# Minibinder variants against the flagellar protein FlgN

Target, FlgN from a Gammaproteobacteria bacterium (possibly a single domain): MAIAELSLILQDITEHLTQLVRTLESEHLALVDNDLDAIIQAASDKNRSFELLEDLEKERHALLLAAGLDFDRNGIMAYLQRGTPRTRSETATLWQQIETLTHRCRKQNQINGIMLEKNRRRTEKALAILKGQTPQTATYTASGETCHTQPRHSLAKA

Starting binder, 65 residues: VAEELKKLFKPFKAEDEDDEDAPEEERKRRNSLSGVLLNIKMRLELKKLYLMMVKELKKKKGGNN

The predicted pose of the binder on its target:
Amino acid sequence: MAIAELSLILQDITEHLTQLVRTLESEHLALVDNDLDAIIQAASDKNRSFELLEDLEKERHALLLAAGLDFDRNGIMAYLQRGTPRTRSETATLWQQIETLTHRCRKQNQINGIMLEKNRRRTEKALAILKGQTPQTATYTASGETCHTQPRHSLAKA
Amino acid sequence: VAEELKKLFKPFKAEDEDDEDAPEEERKRRNSLSGVLLNIKMRLELKKLYLMMVKELKKKKGGNN
């Protein structure tokens, strides 16, 4: 019973981590293309995955904590000793898959962070350019004396 | 806002690098499922701030896309 519960939790974690990998890969493409709507959609999809995975991780931690075990691979392996050899093998395989998917998520998130920083710098430069284009070319009032920056114009002598 | 985004990105980016010299406990935290989820969640907050900055840029350019 207890091992069946852990196995179900690990199956659900594997499913949602697989989806999170897909979402992170889609986010990467959106960042490369600077597709803002796709970036927003990926952010929404990640939030849903986070809520589900956080709840599942709390359940996993509660099971291991109640057994007095660590949350890492050693704790999982110790918990599995209570089951049959078949159940142990199946659940251990799920945990290895989770470790692999977790690593993929970490690496893809690092790649996405680099791209986000590139996009941030590009946007920051564009904002700086727009601020430097303040109304140097602002309309005169009828007199023509109100040129702003760079007003080395003979009209100002009037 | 832009200056706050710069601060948030810089520390977060350094924390995301693989630091083989970091204490073993910190490396285990970063590589655990909980640690990876936390890191991705923090980047999501930075993405929200980035999107706000882009929205501001579009307003100043006349919102053309």

The site is mostly helical. Binder helix 3 runs along it, from target I13 and L17, past F50, N109 and L116, to L127 and L130. Binder helix 1 lies beside target E117, R120 and E124. All structures and binding outcomes here are predictions from a modeled interface, not measurements.

Each variant is built on the best design so far, the incumbent, and compared with it.

## 1. I to F at position 40

Binder I40, in helix 3, rests against target N109. The replacement is predicted to be harmful, and the binder can no longer be placed with confidence. An aromatic ring may be too bulky here.

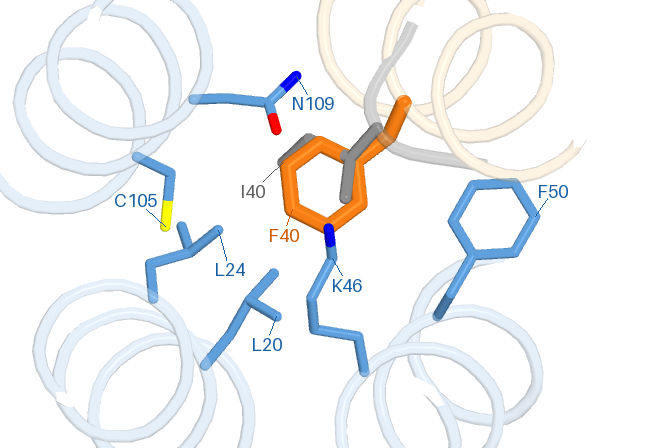
I to F at position 40 near target L20, L24 and N109, with the old side chain gray, the new one orange and target residues blue. The close-ups each come from a single predicted structure, whose polar contacts are dashed; the description keeps to bonds found in a majority of the models.

## 2. K to E at position 6, Y to R at position 50

Binder K6, in helix 1, forms a salt bridge with target E124. Binder Y50, in helix 3, hydrogen-bonds to target N34 and lies against L116, N119 and R120. The predicted effect is negative, with no reliable bound arrangement. Charge repulsion, from target E124 or R120 respectively, could be responsible, but neither replacement is isolated.

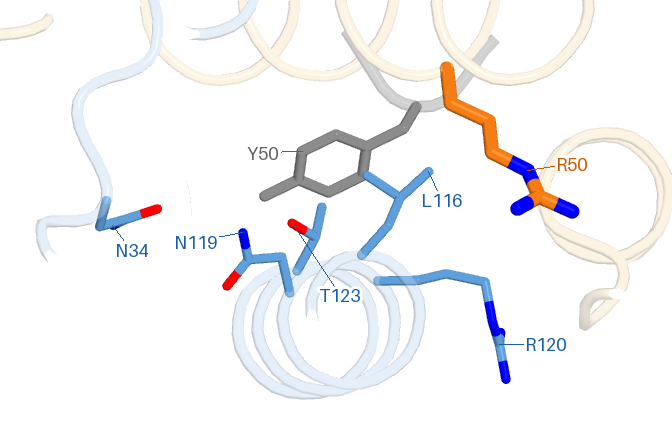
Y to R at position 50, with target N34, L116, N119 and R120.

## 3. F to L at position 9

Binder F9, in helix 1, touches target L116, E117 and R120. The change is predicted to be harmless, and the starting design remains the incumbent. Leucine finds no stable contact, so the ring's packing appears dispensable in this design.

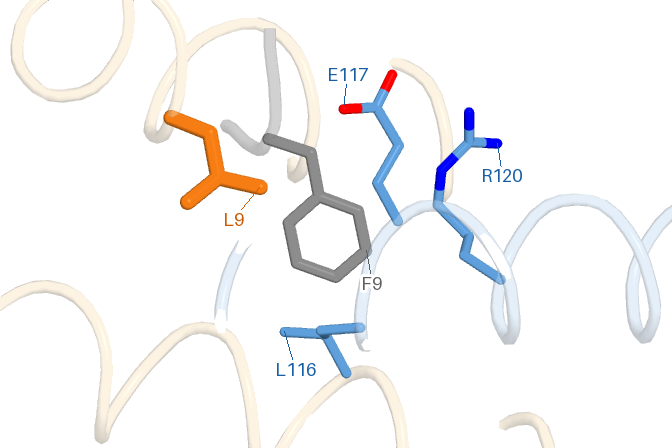
F to L at position 9, with target L116, E117 and R120.

## 4. L to F at position 5, R to M at position 43

Binder L5, in helix 1, grazes target R120. Binder R43, in helix 3, contacts target N109 and G113 and hydrogen-bonds to the N109 backbone. The pair is computed to be strongly favorable, and this variant becomes the incumbent.

The new F5 covers target L116, E117 and R120, while binder M43 gives up the hydrogen bond and extends its packing to target N112 and L116. Binder F12 also gains target G113, though some other contacts lapse. Better nonpolar coverage of this target helix probably helps, but the credit cannot be divided between the replacements.

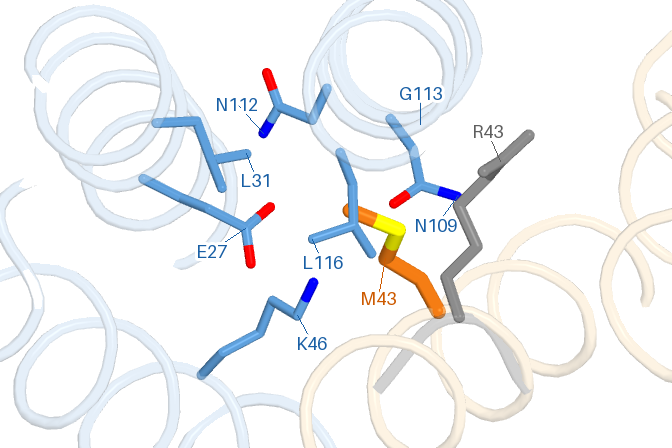
R to M at position 43, with target N109, N112, G113 and L116.

## 5. L to E at position 46

Binder L46, in helix 3, only brushes target L116. The predicted effect is strongly negative, so leucine stays. Glutamate makes the same marginal contact, but binder F5 loses target L116 and R120. A charge beside this nonpolar patch may disturb the seating of helix 1.

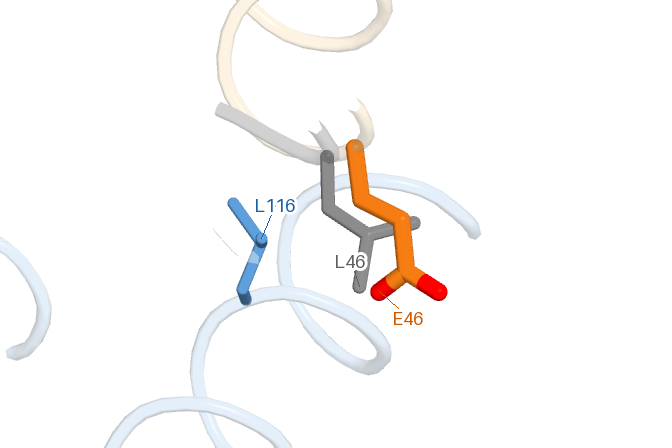
L to E at position 46, with target L116.

## 6. D to T at position 16

Binder D16, at the end of helix 1, touches target Q110 and has a backbone hydrogen bond with R106. The replacement is predicted to be helpful and is carried forward.

Threonine keeps both contacts. Binder D18 gains a salt bridge to target K107, binder R30 a backbone hydrogen bond with target R106, and binder I40 a contact with target L20. Removing a charge from this acidic stretch may let the adjoining loop settle better.

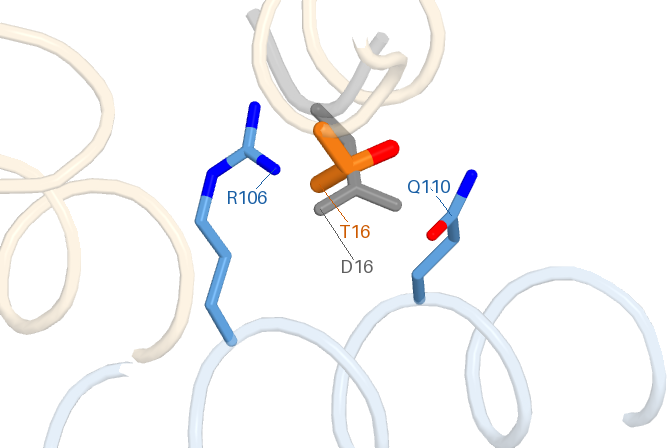
D to T at position 16, with target R106 and Q110.

## 7. Y to F at position 50

Binder Y50 hydrogen-bonds to target N34 and lays its ring on L116, N119 and R120. The predicted effect is neutral, and tyrosine stays. Phenylalanine keeps the packing without the bond, suggesting that the hydroxyl adds little.

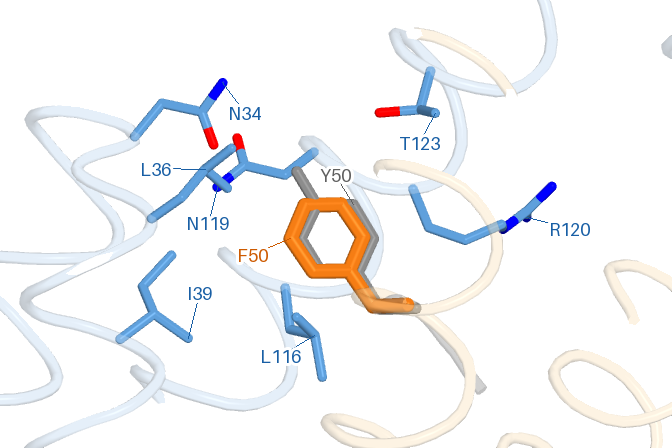
Y to F at position 50, with target N34, L116, N119 and R120.

## 8. E to D at position 17

Binder loop residue E17 has a backbone hydrogen bond with target R106. The variant is computed to be about level with the incumbent and is not kept. Aspartate retains that bond and adds one to target Q110, perhaps too exposed to water to matter.

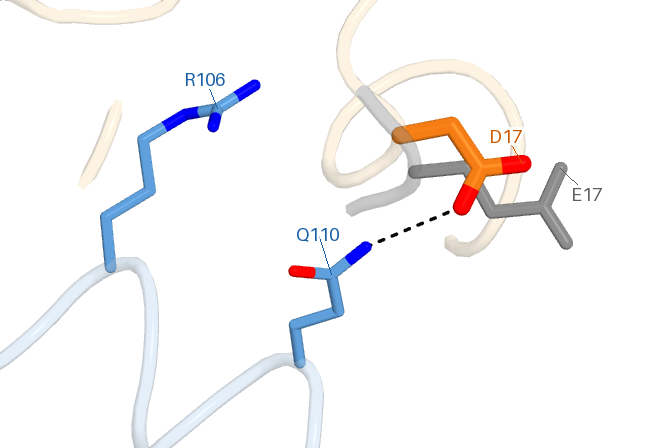
E to D at position 17, with target R106 and Q110.

## 9. V to L at position 54

Binder V54, in helix 3, sits against target L36. Leucine is predicted to be harmless, leaving the incumbent in place. It meets the same partner, and binder Y50 and L51 gain target T123 and I39 respectively. Valine apparently suffices.

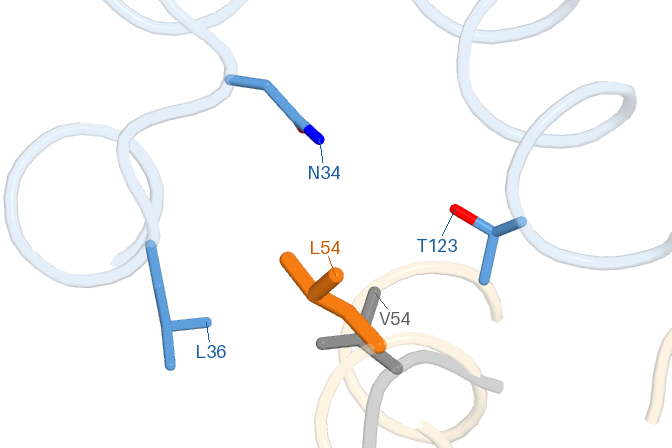
V to L at position 54, with target N34, L36 and T123.

## 10. K to Y at position 6, V to Y at position 36

Binder K6 pairs with target E124 and lies against the like-charged R120. Binder V36, in helix 3, nestles among target T102, C105 and R106. Together the replacements are computed to be strongly unfavorable.

Binder Y6 has no lasting contact, while Y36 additionally reaches target L20 and N109. The salt bridge from binder D18 to target K107 disappears. Lost charge pairing, crowding at position 36, or both could explain the result.

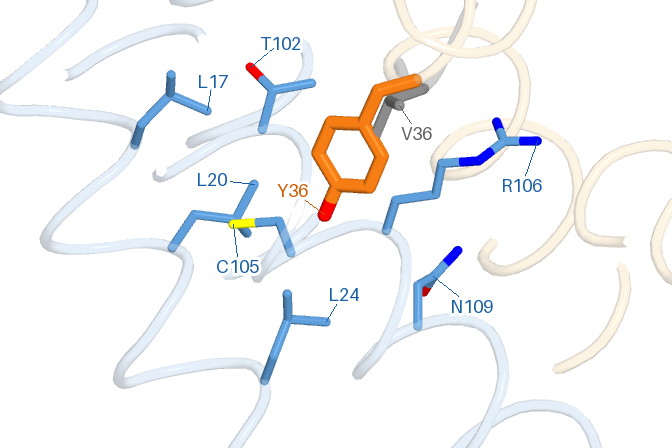
V to Y at position 36, with target L20, T102, C105, R106 and N109.

## 11. K to I at position 47

Binder K47, in helix 3, touches target E27, A43 and L116, forming a salt bridge with E27 but sitting near the target's positive K46. The predicted effect is positive, and isoleucine joins the incumbent.

It packs against target I39 and L116, and binder I40 gains target L24. Nonpolar packing and relief from repulsion seem to outweigh the lost salt bridge.

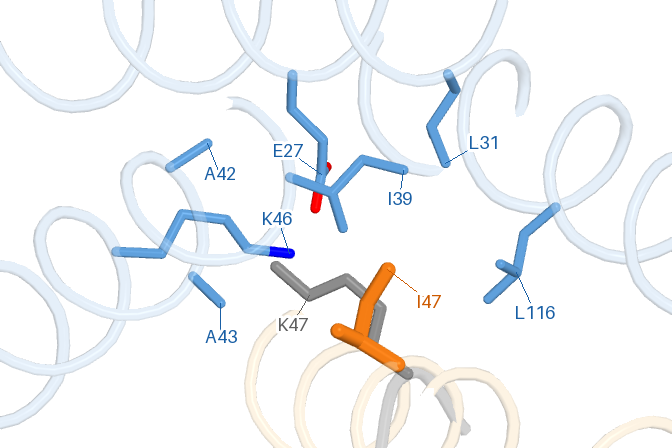
K to I at position 47, with target E27, I39, K46 and L116.

## 12. L to M at position 46

Binder L46 makes only glancing contact with target L116. The replacement is predicted to be harmless but is not adopted. Methionine touches just as lightly. Set beside the glutamate result, this suggests that nonpolar character matters more here than exact shape.

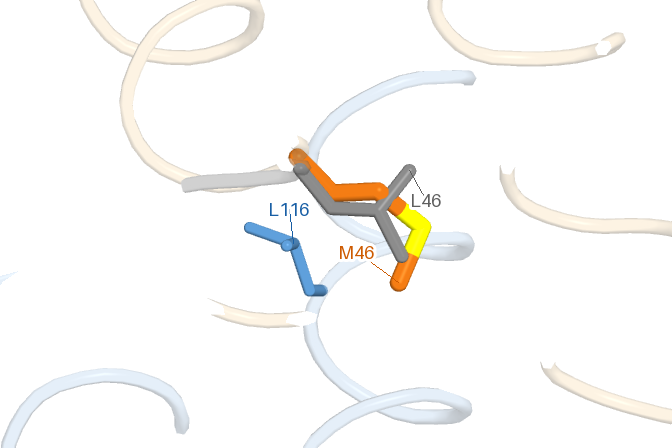
L to M at position 46, with target L116.

## 13. E to D at position 17

This replacement recurs with binder I47 now present, and E17 still has its backbone bond with target R106. The predicted effect is again neutral, so glutamate stays. The extra hydrogen bond to target Q110 returns and again seems to add little.

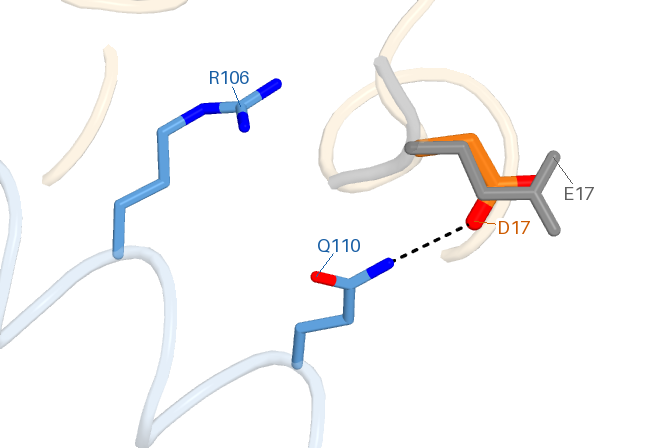
E to D at position 17, with target R106 and Q110.

## 14. I to Y at position 40

Binder I40 now contacts target L24, F50 and N109. Tyrosine is computed to be unfavorable. It gains target L20 and C105, including a hydrogen bond to the C105 backbone, but loses F50. Binder V36 loses target C105, and binder I47 loses target I39 and L116. As with phenylalanine, the ring is probably too large, here displacing its neighbors.

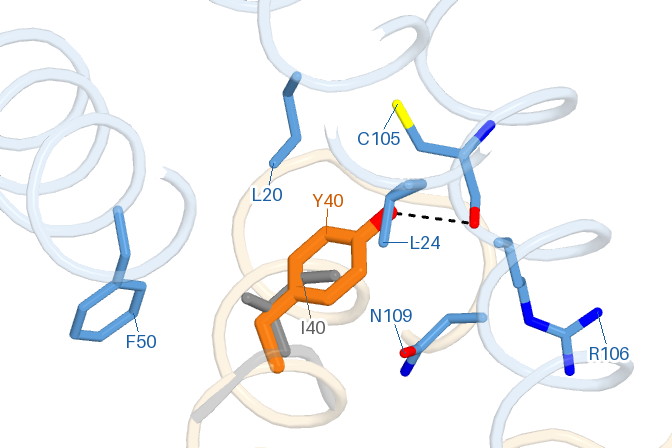
I to Y at position 40, with target L20, L24, F50, C105 and N109.

## 15. S to E at position 34

Binder S34, early in helix 3, hydrogen-bonds to target E57. The change is predicted to be harmless, and the incumbent stands. Glutamate only skims target E57 and H61, so the bond appears nonessential.

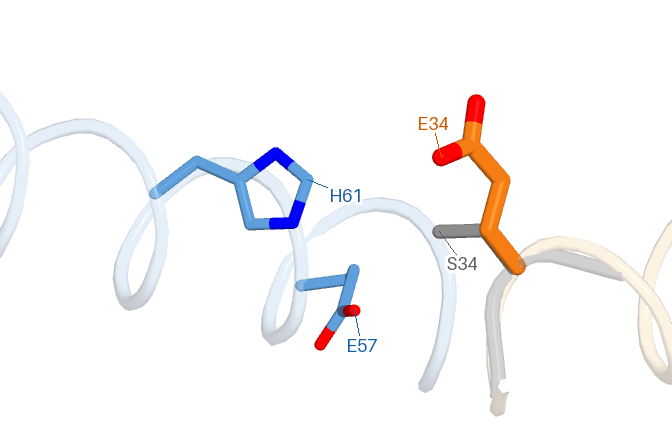
S to E at position 34, with target E57 and H61.

## 16. K to W at position 61

Binder K61, late in helix 3, leans on target L130. Tryptophan is computed to be neutral and is not retained. It meets only the same residue, so extra bulk at this edge probably has little to cover.

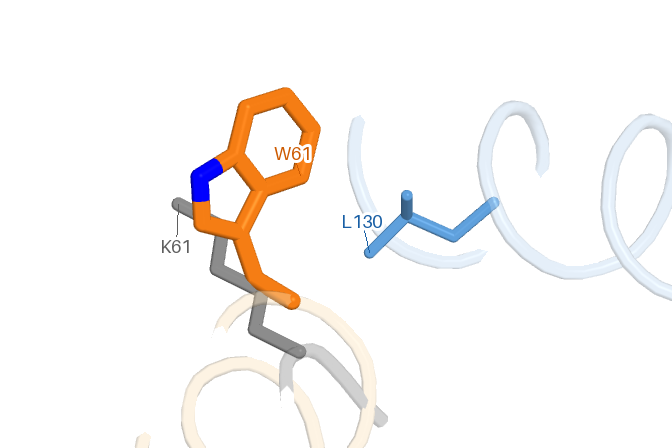
K to W at position 61, with target L130.

## 17. R to D at position 30, L to R at position 33

Binder R30, in helix 2, has a backbone hydrogen bond with target R106. Binder L33, in helix 3, lies against target I13, L17 and E57. The pair is predicted to be very harmful, and no dependable complex emerges. Placing arginine on a largely nonpolar patch is a plausible cause, though the charge reversal at position 30 may contribute.

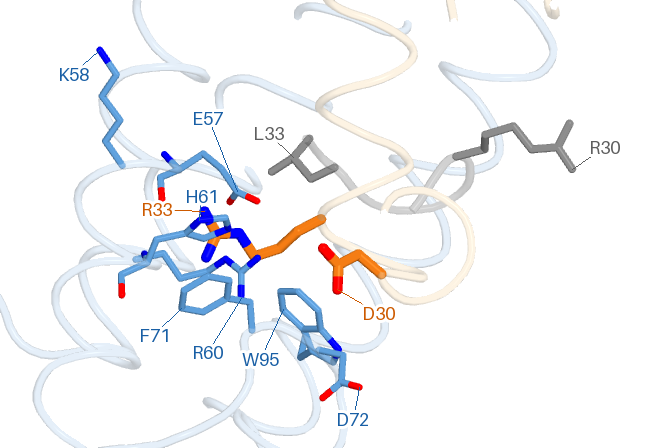
R to D at position 30 and L to R at position 33, overlaid on the incumbent's pose, with target E57, H61, D72 and W95.

## The resulting design

The best design overall: VAEEFKKLFKPFKAETEDDEDAPEEERKRRNSLSGVLLNIKMMLELIKLYLMMVKELKKKKGGNN

It carries F5, T16, M43 and I47. Its modeled interface is confident, and it is computed to be far more favorable than the start.

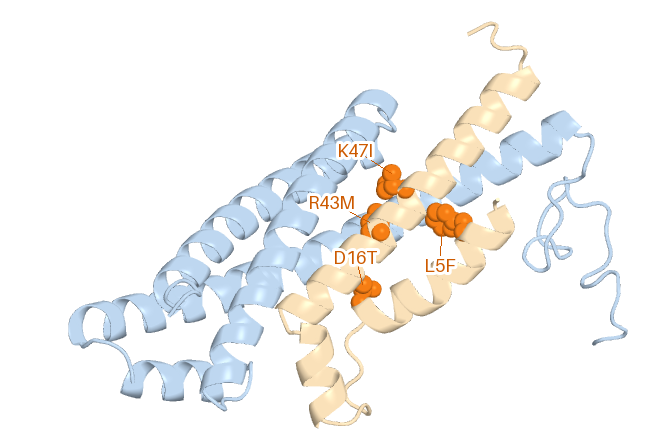
The final complex, with the target pale blue, the binder pale orange and side chains that differ from the start as orange spheres.

## What FlgN wants from a binder

The predictions favor a helix 3 face of moderately sized nonpolar side chains: binder L33, V36, I40, M43 and I47. Target L116 is a focus, covered by binder F5, M43, I47 and Y50, although F5 and M43 are supported only as a pair. Position 50 accepts tyrosine or phenylalanine, and position 46 leucine or methionine. Near target R106 and Q110, threonine is favored over aspartate at binder position 16. Binder positions 9, 17, 34, 54 and 61 tolerate the replacements tried, without gain.

The predictions disfavor aromatic rings at binder position 40 and glutamate at 46. With less certainty, because these come in paired replacements, they also argue against losing the salt bridge from binder K6 to target E124, and against aspartate at binder position 30, arginine at 33 or 50, and tyrosine at 36.